Biochemist: The target is barrier to autointegration factor from Popillia japonica.

Target sequence: MKKHSNFVSEPMRNKPVGEVPGIGKTSAGRLDSRGYGESRDVLGKYLAVKGDEQRFRDFVMSNAGANSKSTGDCYKAMKEWTNNFL

Starting minibinder: SRRRLEAIEREADRLEAQVEALAARADRLSGAERERLARQIRALLRQLKALVNEAKKYEGSEDGEMAKDLKYAIYRFMFVIIMQGFGYQ

The two are predicted to dock like this:
């Protein structure tokens, strides 16, 4: 599956949060119910913590219920998308 | 150095003000006129990106925290503008 490469190579626009690498159906539902229904909402938190890896990973674990690997995949996607598009 | 980062900050503030003024005008327009302003906004966003790239050079210096803070302030501004529909060609 090329979810990471697809995500980091395209504008984010209004993509639902489930398109974020590391965010599956269950995690997307949790994020959505907490007000983070779109991929851009997750990037907003990444920028708010100034890209700090631990603070961003803590956000994802707490709000998506993601395990360590999935949380790391999400962090890497936000970092690379930012480098590509910002 | 600190003086260089302060110069980058002043130039970024100037560019951001120009982008905000253009975006406010563009919100009252449509079609070709709106797109003309959007092209001007994109040109200014490219200049902001160049300032980000310049600030990155100081992240390993004694002023590294200031450089990082400036970079992310510019990123957040650019992100808001891009999400309003101005940042994509």
């Amino acid at each position: 599956m090329k979810k990471h490469s697809n995500f980091v190579s395209e504008p984010m626009r209004n993509k639902p949060v489930g398109e974020v690498p590391g965010i599956g159906k269950t995690s997307a539902g949790r994020l959505d119910s907490r007000g983070y229904g779109e991929s851009r909402d997750v990037l907003g938190k990444y920028l708010a913590v100034k890209g700090d890896e631990q603070r961003f990973r803590d956000f994802v674990m707490s709000n998506a219920g993601a395990n360590s690997k999935s949380t790391g995949d999400c962090y890497k996607a936000m970092k690379e998308w930012t480098n590509n598009f910002l | 150095s600190r003086r260089r980062l302060e110069a980058i900050e002043r130039e970024a503030d100037r560019l951001e003000a120009q982008v905000e003024a253009l975006a406010a005008r563009a919100d009252r327009l449509s079609g070709a006129e709106r797109e003309r302003l959007a092209r001007q906004i994109r040109a200014l966003l490219r200049q902001l990106k160049a300032l980000v790239n310049e600030a990155k050079k100081y992240e390993g210096s004694e002023d590294g925290e200031m450089a990082k803070d400036l970079k992310y302030a510019i990123y957040r501004f650019m992100f808001v503008i891009i999400m309003q529909g101005f940042g994509y060609q």

Structural biologist: The structures here are predicted, and every outcome comes from scoring those modelled interfaces, so nothing is measured.

Biochemist: What does Y88L do to the binder in the first round?

Structural biologist: It gives a predicted loss against the starting design. The binder's Y88 sits in the loop at the end of the chain and rests against the target's P11 and R13. Leucine reaches P11 but loses R13, perhaps because a flat ring covers an arginine side chain better. Tyrosine stays.

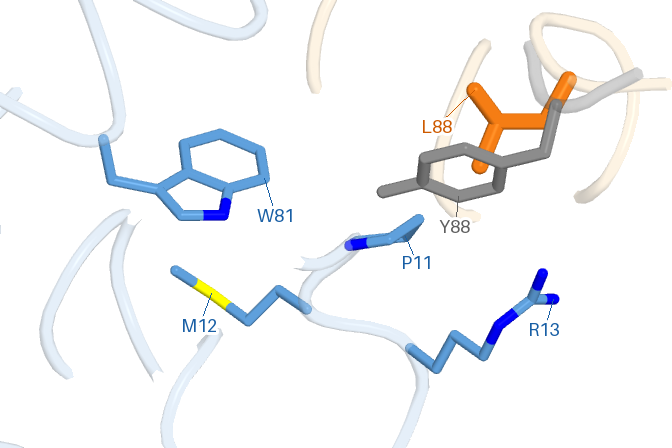
Y88L near target P11, M12, R13 and W81, with the old side chain in gray, the new one in orange and target residues in blue. Here and below, any dashes link polar atoms that lie close in one sampled model; the text follows the consensus of the predictions, so the two can differ.

Biochemist: What about D69G, in the binder's third helix?

Structural biologist: That scores below the starting design. D69 forms a salt bridge with the target's K50, whereas glycine hardly meets the lysine. Losing that polar partner is a likely cost, and glycine also tends to destabilize helices. The aspartate is kept.

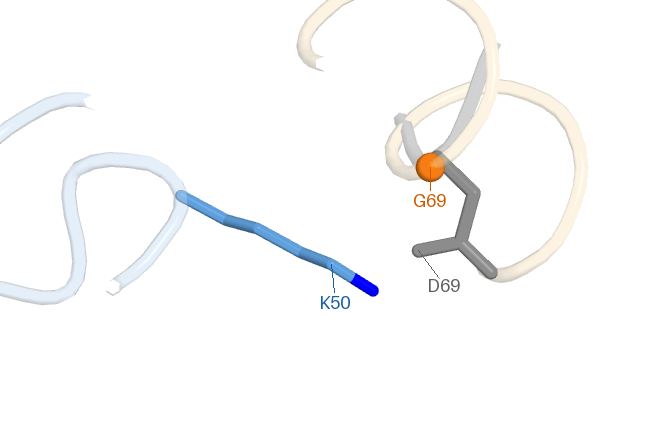
D69G beside target K50.

Biochemist: F79Y adds a hydroxyl farther along that helix. How does it fare?

Structural biologist: It is computed to be unfavorable. The binder's F79 lies against target R40, L43, L47, W81 and L86, a largely hydrophobic patch. Tyrosine hydrogen-bonds to the backbone of R40 and touches L43, G44 and L47, but leaves W81 and L86. Elsewhere, binder Y88 picks up target W81, and binder Q89 makes a backbone hydrogen bond to target R13. These additions apparently fail to repay the altered packing, so F79 remains.

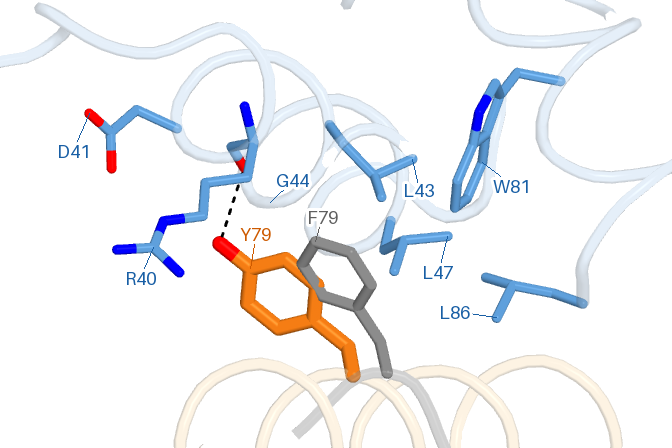
F79Y among target R40, D41, L43, G44, L47, W81 and L86.

Biochemist: And K49H, in the binder's second helix?

Structural biologist: The result is a predicted loss, so lysine stays. Both side chains touch the target's L86 and hydrogen-bond to its backbone, so the local contacts don't explain it. Binder F79 does lose target W81. L86 also ends the target sequence shown, and lysine's positive charge may suit that chain end better than a mostly neutral histidine.

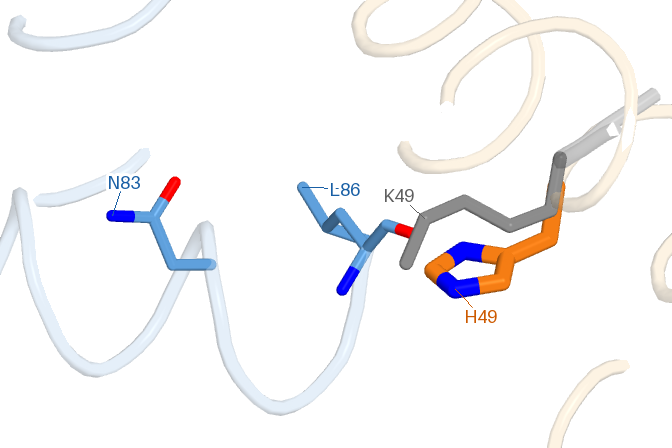
K49H with target N83 and L86.

Biochemist: What happens with Y72F, back in the third helix?

Structural biologist: It scores about level with the starting design. The binder's Y72 lies across target L47, K50 and G51, where a helix gives way to a loop. Phenylalanine keeps these and adds Y46. The hydroxyl seems dispensable, but removing it brings no clear advantage, and the mutation isn't carried forward.

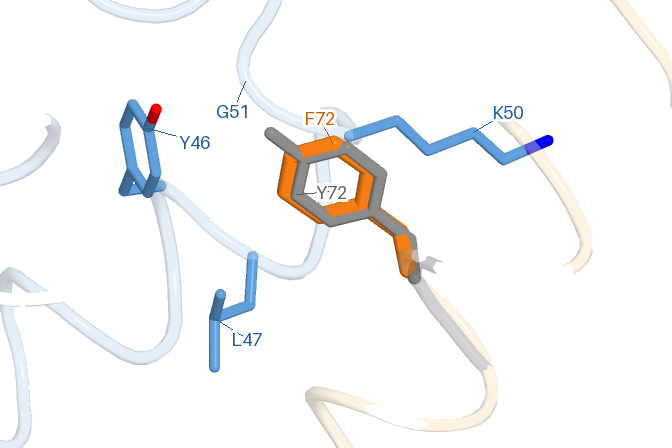
Y72F against target Y46, L47, K50 and G51.

Biochemist: How does G87E, in the binder's terminal loop, turn out?

Structural biologist: It brings a predicted gain. Glycine has no consistent contact with the target, while glutamate forms a salt bridge with the target's R13. Nearby packing shifts too: binder F79 gains target M12, binder M78 loses target L86, and binder Y88 loses target P11. The new charge pair plausibly outweighs those losses by tethering the loop. The G87E variant becomes the best design so far.

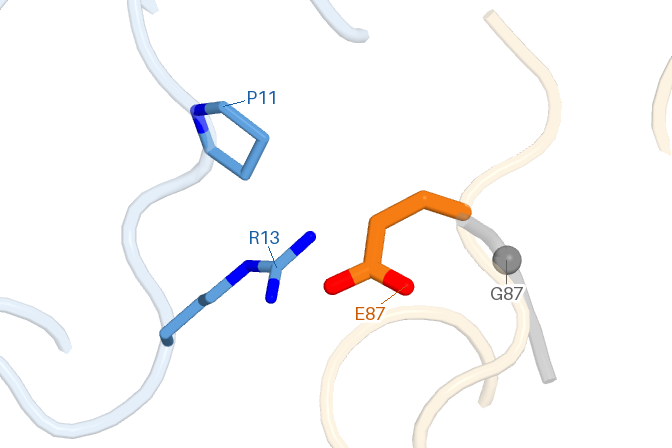
G87E near target P11 and R13.

Biochemist: With E87 in place, what does F79L do?

Structural biologist: It scores far below the best design so far. Phenylalanine now spans target M12, R40, L43, L47, W81 and L86, and leucine retains only L43 and L47. Binder Y75 gains a contact with target L47, but F79 is kept. Taken with F79Y, this suggests that the patch favors a side chain that is both large and nonpolar.

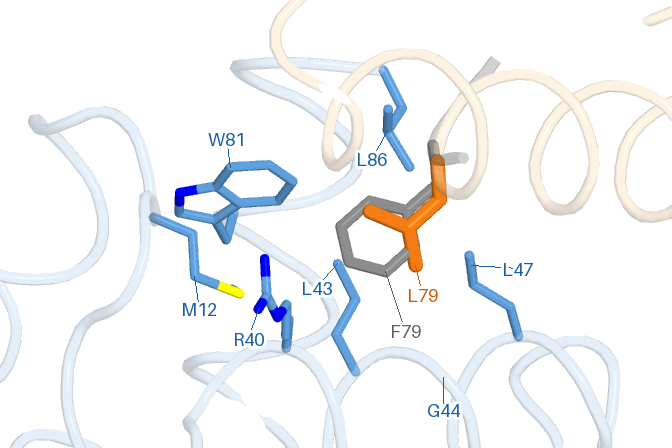
F79L among target M12, R40, L43, G44, L47, W81 and L86.

Biochemist: What is the outcome for Y72I?

Structural biologist: A large predicted loss, and Y72 stays. Tyrosine covers target L47, K50 and G51, but with isoleucine the binder cannot be placed reliably, so there are no new contacts to interpret. Since phenylalanine is tolerated, my inference is that a flat ring matters here. Target G51 has no side chain, which lets a ring lie close to the backbone.

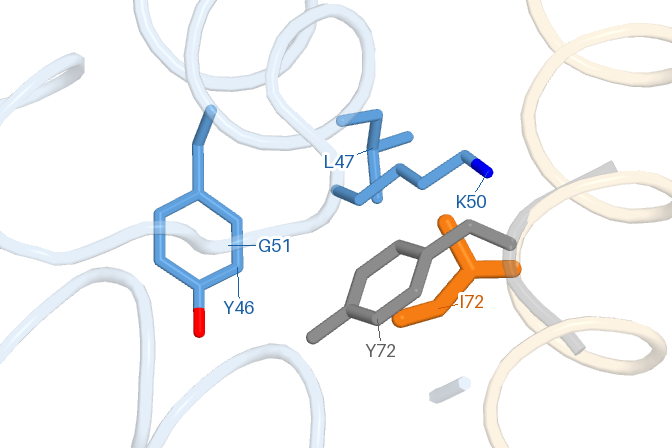
Y72I with target Y46, L47, K50 and G51.

Biochemist: And R76I, one helical turn along?

Structural biologist: That is computed to be unfavorable. In the best design so far, binder R76 leans on target L47 and hydrogen-bonds to its backbone. Isoleucine preserves the packing but cannot make that bond with its side chain, and binder F79 loses target M12. Arginine, which is kept, may fit because it combines a hydrocarbon stem with a polar tip.

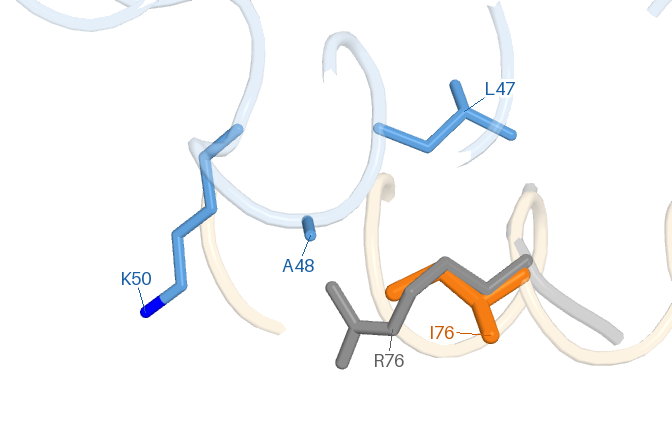
R76I near target L47, A48 and K50.

Biochemist: How does R76H compare?

Structural biologist: It scores far below the best design so far and is dropped. Histidine touches target L47 without arginine's hydrogen bond, and binder F79 loses both M12 and W81 on the target. A shorter, stiffer side chain may disturb how the helix sits, which could explain the cost beyond that of isoleucine.

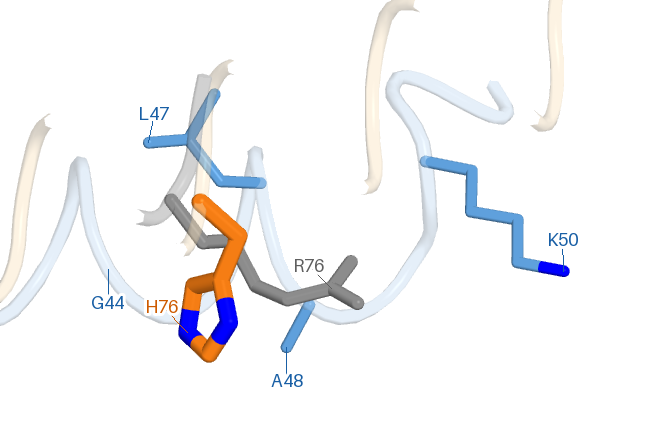
R76H near target G44, L47, A48 and K50.

Biochemist: And R76A?

Structural biologist: Alanine gives a large predicted loss. It lacks the hydrogen bond and only grazes target L47. Across these substitutions, nonpolar bulk seems to recover part of what arginine provides, but none matches it, so R76 remains.

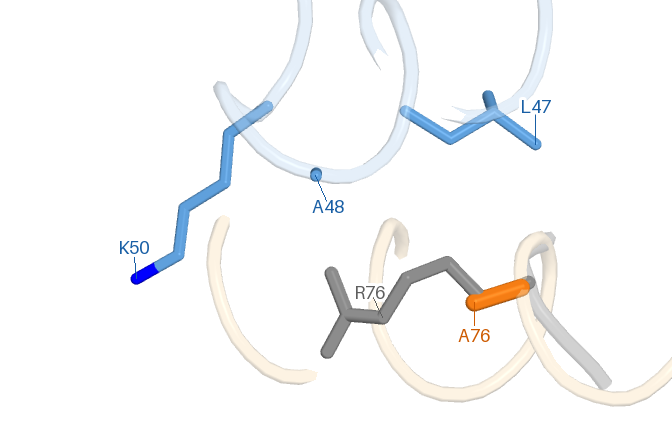
R76A near target L47, A48 and K50.

Biochemist: What does D69N do?

Structural biologist: It makes no appreciable difference against the best design so far. Binder D69 touches target K50 and forms a salt bridge with it, while asparagine keeps the touch and makes a hydrogen bond instead. Set beside D69G, this suggests that a polar partner for the lysine is enough, even without a charge. D69 is retained.

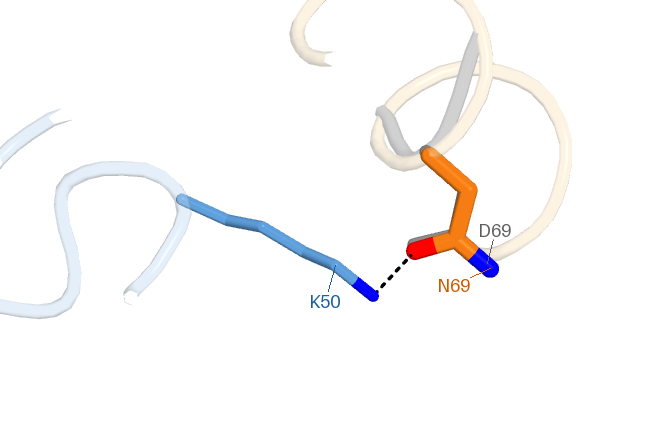
D69N beside target K50.

Biochemist: What comes of M83F, late in the binder's third helix?

Structural biologist: It is computed to be unfavorable. Methionine sits against target M12 and R40, and phenylalanine adds R13. Binder Y75, M78 and F79 also gain target L47, L86 and G44, respectively. However, binder R76 loses its hydrogen bond to target L47, and F79 loses target M12 and W81. The rigid ring may crowd F79 where a flexible methionine makes room, so M83 stays.

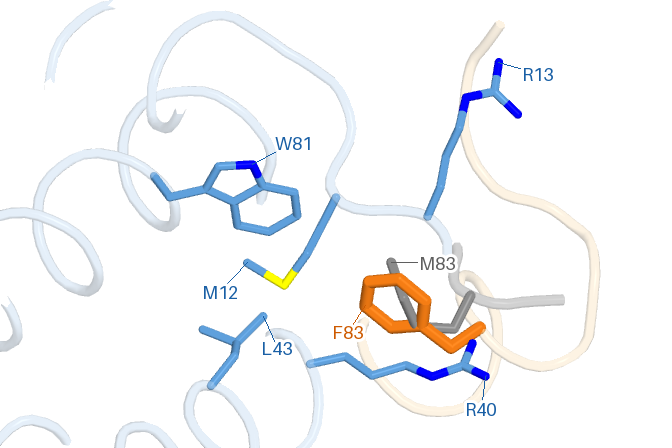
M83F among target M12, R13, R40, L43 and W81.

Biochemist: How does the round with Y72Q go?

Structural biologist: It scores far below the best design so far. Tyrosine's contacts with target L47, K50 and G51 give way to a prediction with no dependable binding arrangement. Neither polar glutamine nor hydrophobic isoleucine stands in for the ring, which strengthens the inference that this position needs an aromatic residue. Y72 is kept.

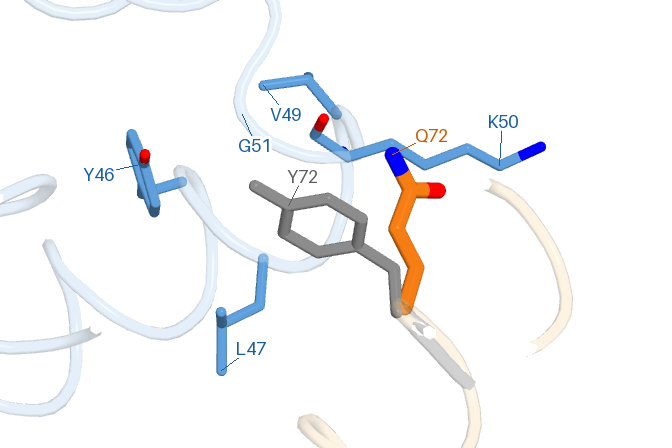
The Y72Q variant laid onto the earlier design's pose, with target Y46, L47, V49, K50 and G51.

Biochemist: What about Y75R, in the same helix?

Structural biologist: It is computed to be favorable and joins G87E in the best design so far. Binder Y75 rests on target T82 and L86. Arginine keeps both and adds hydrogen bonds to target N83 and the backbone of L86. Its stem can apparently do the ring's packing while its tip serves the polar groups at the target's chain end.

The neighbors adjust as well. Binder K49 moves its hydrogen bond from the backbone of target L86 to that of N83, binder M78 regains target L86, and binder F79 trades target M12 for G44. Binder R76 loses its hydrogen bond to target L47, so that bond does not seem essential in itself.

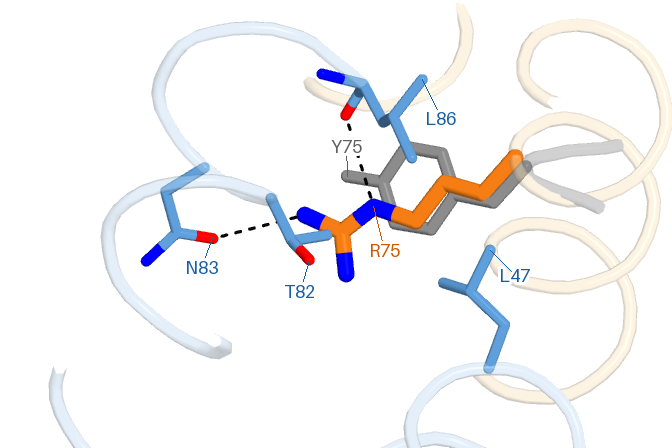
Y75R with target L47, T82, N83 and L86.

Biochemist: And Y88I on that background?

Structural biologist: It scores about the same as the best design so far. Binder Y88 now hydrogen-bonds to the backbone of target F85, which isoleucine scarcely brushes, so that bond seems to add little. The earlier loss with leucine comes in a design where Y88 lies on target P11 and R13, so the ring's value may depend on how the loop sits. Tyrosine stays.

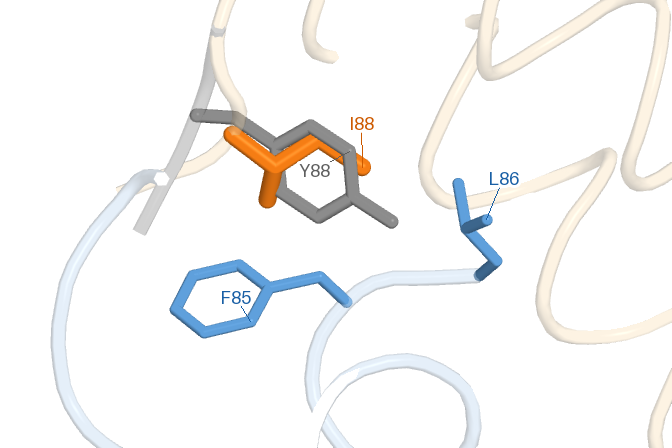
Y88I near target F85 and L86.

Biochemist: Which design is best overall?

Structural biologist: The one carrying G87E+Y75R, which scores far above the start and has a confidently predicted interface.

Final sequence: SRRRLEAIEREADRLEAQVEALAARADRLSGAERERLARQIRALLRQLKALVNEAKKYEGSEDGEMAKDLKYAIRRFMFVIIMQGFEYQ

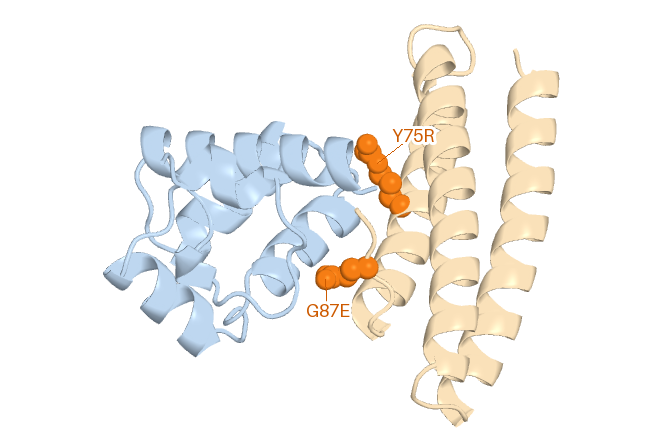
The whole final complex, with the target in pale blue, the binder in pale orange and the side chains changed by G87E+Y75R as orange spheres.

Biochemist: So what does this target want from a binder?

Structural biologist: The predictions favor a helix with aromatic residues at its center: tyrosine or phenylalanine at binder position 72, over target L47, K50 and G51, and phenylalanine at 79, against target R40, L43, G44 and L47. They also favor arginine at 76, alongside target L47, and flexible methionine at 83, by target R40.

Around that core, they favor matching the target's polar groups. That means glutamate at binder position 87 for target R13, aspartate or asparagine at 69 for target K50, and arginine at 75 with lysine at 49 for target N83 and L86. Position 88 looks more forgiving in the final design.

The largest predicted losses come from removing the ring at 72 or 79, or putting alanine or histidine at 76. Also disfavored are isoleucine at 76, tyrosine at 79, phenylalanine at 83, glycine at 69, histidine at 49 and, in the starting design, leucine at 88. An added contact appears to help only when it outweighs what it disturbs nearby.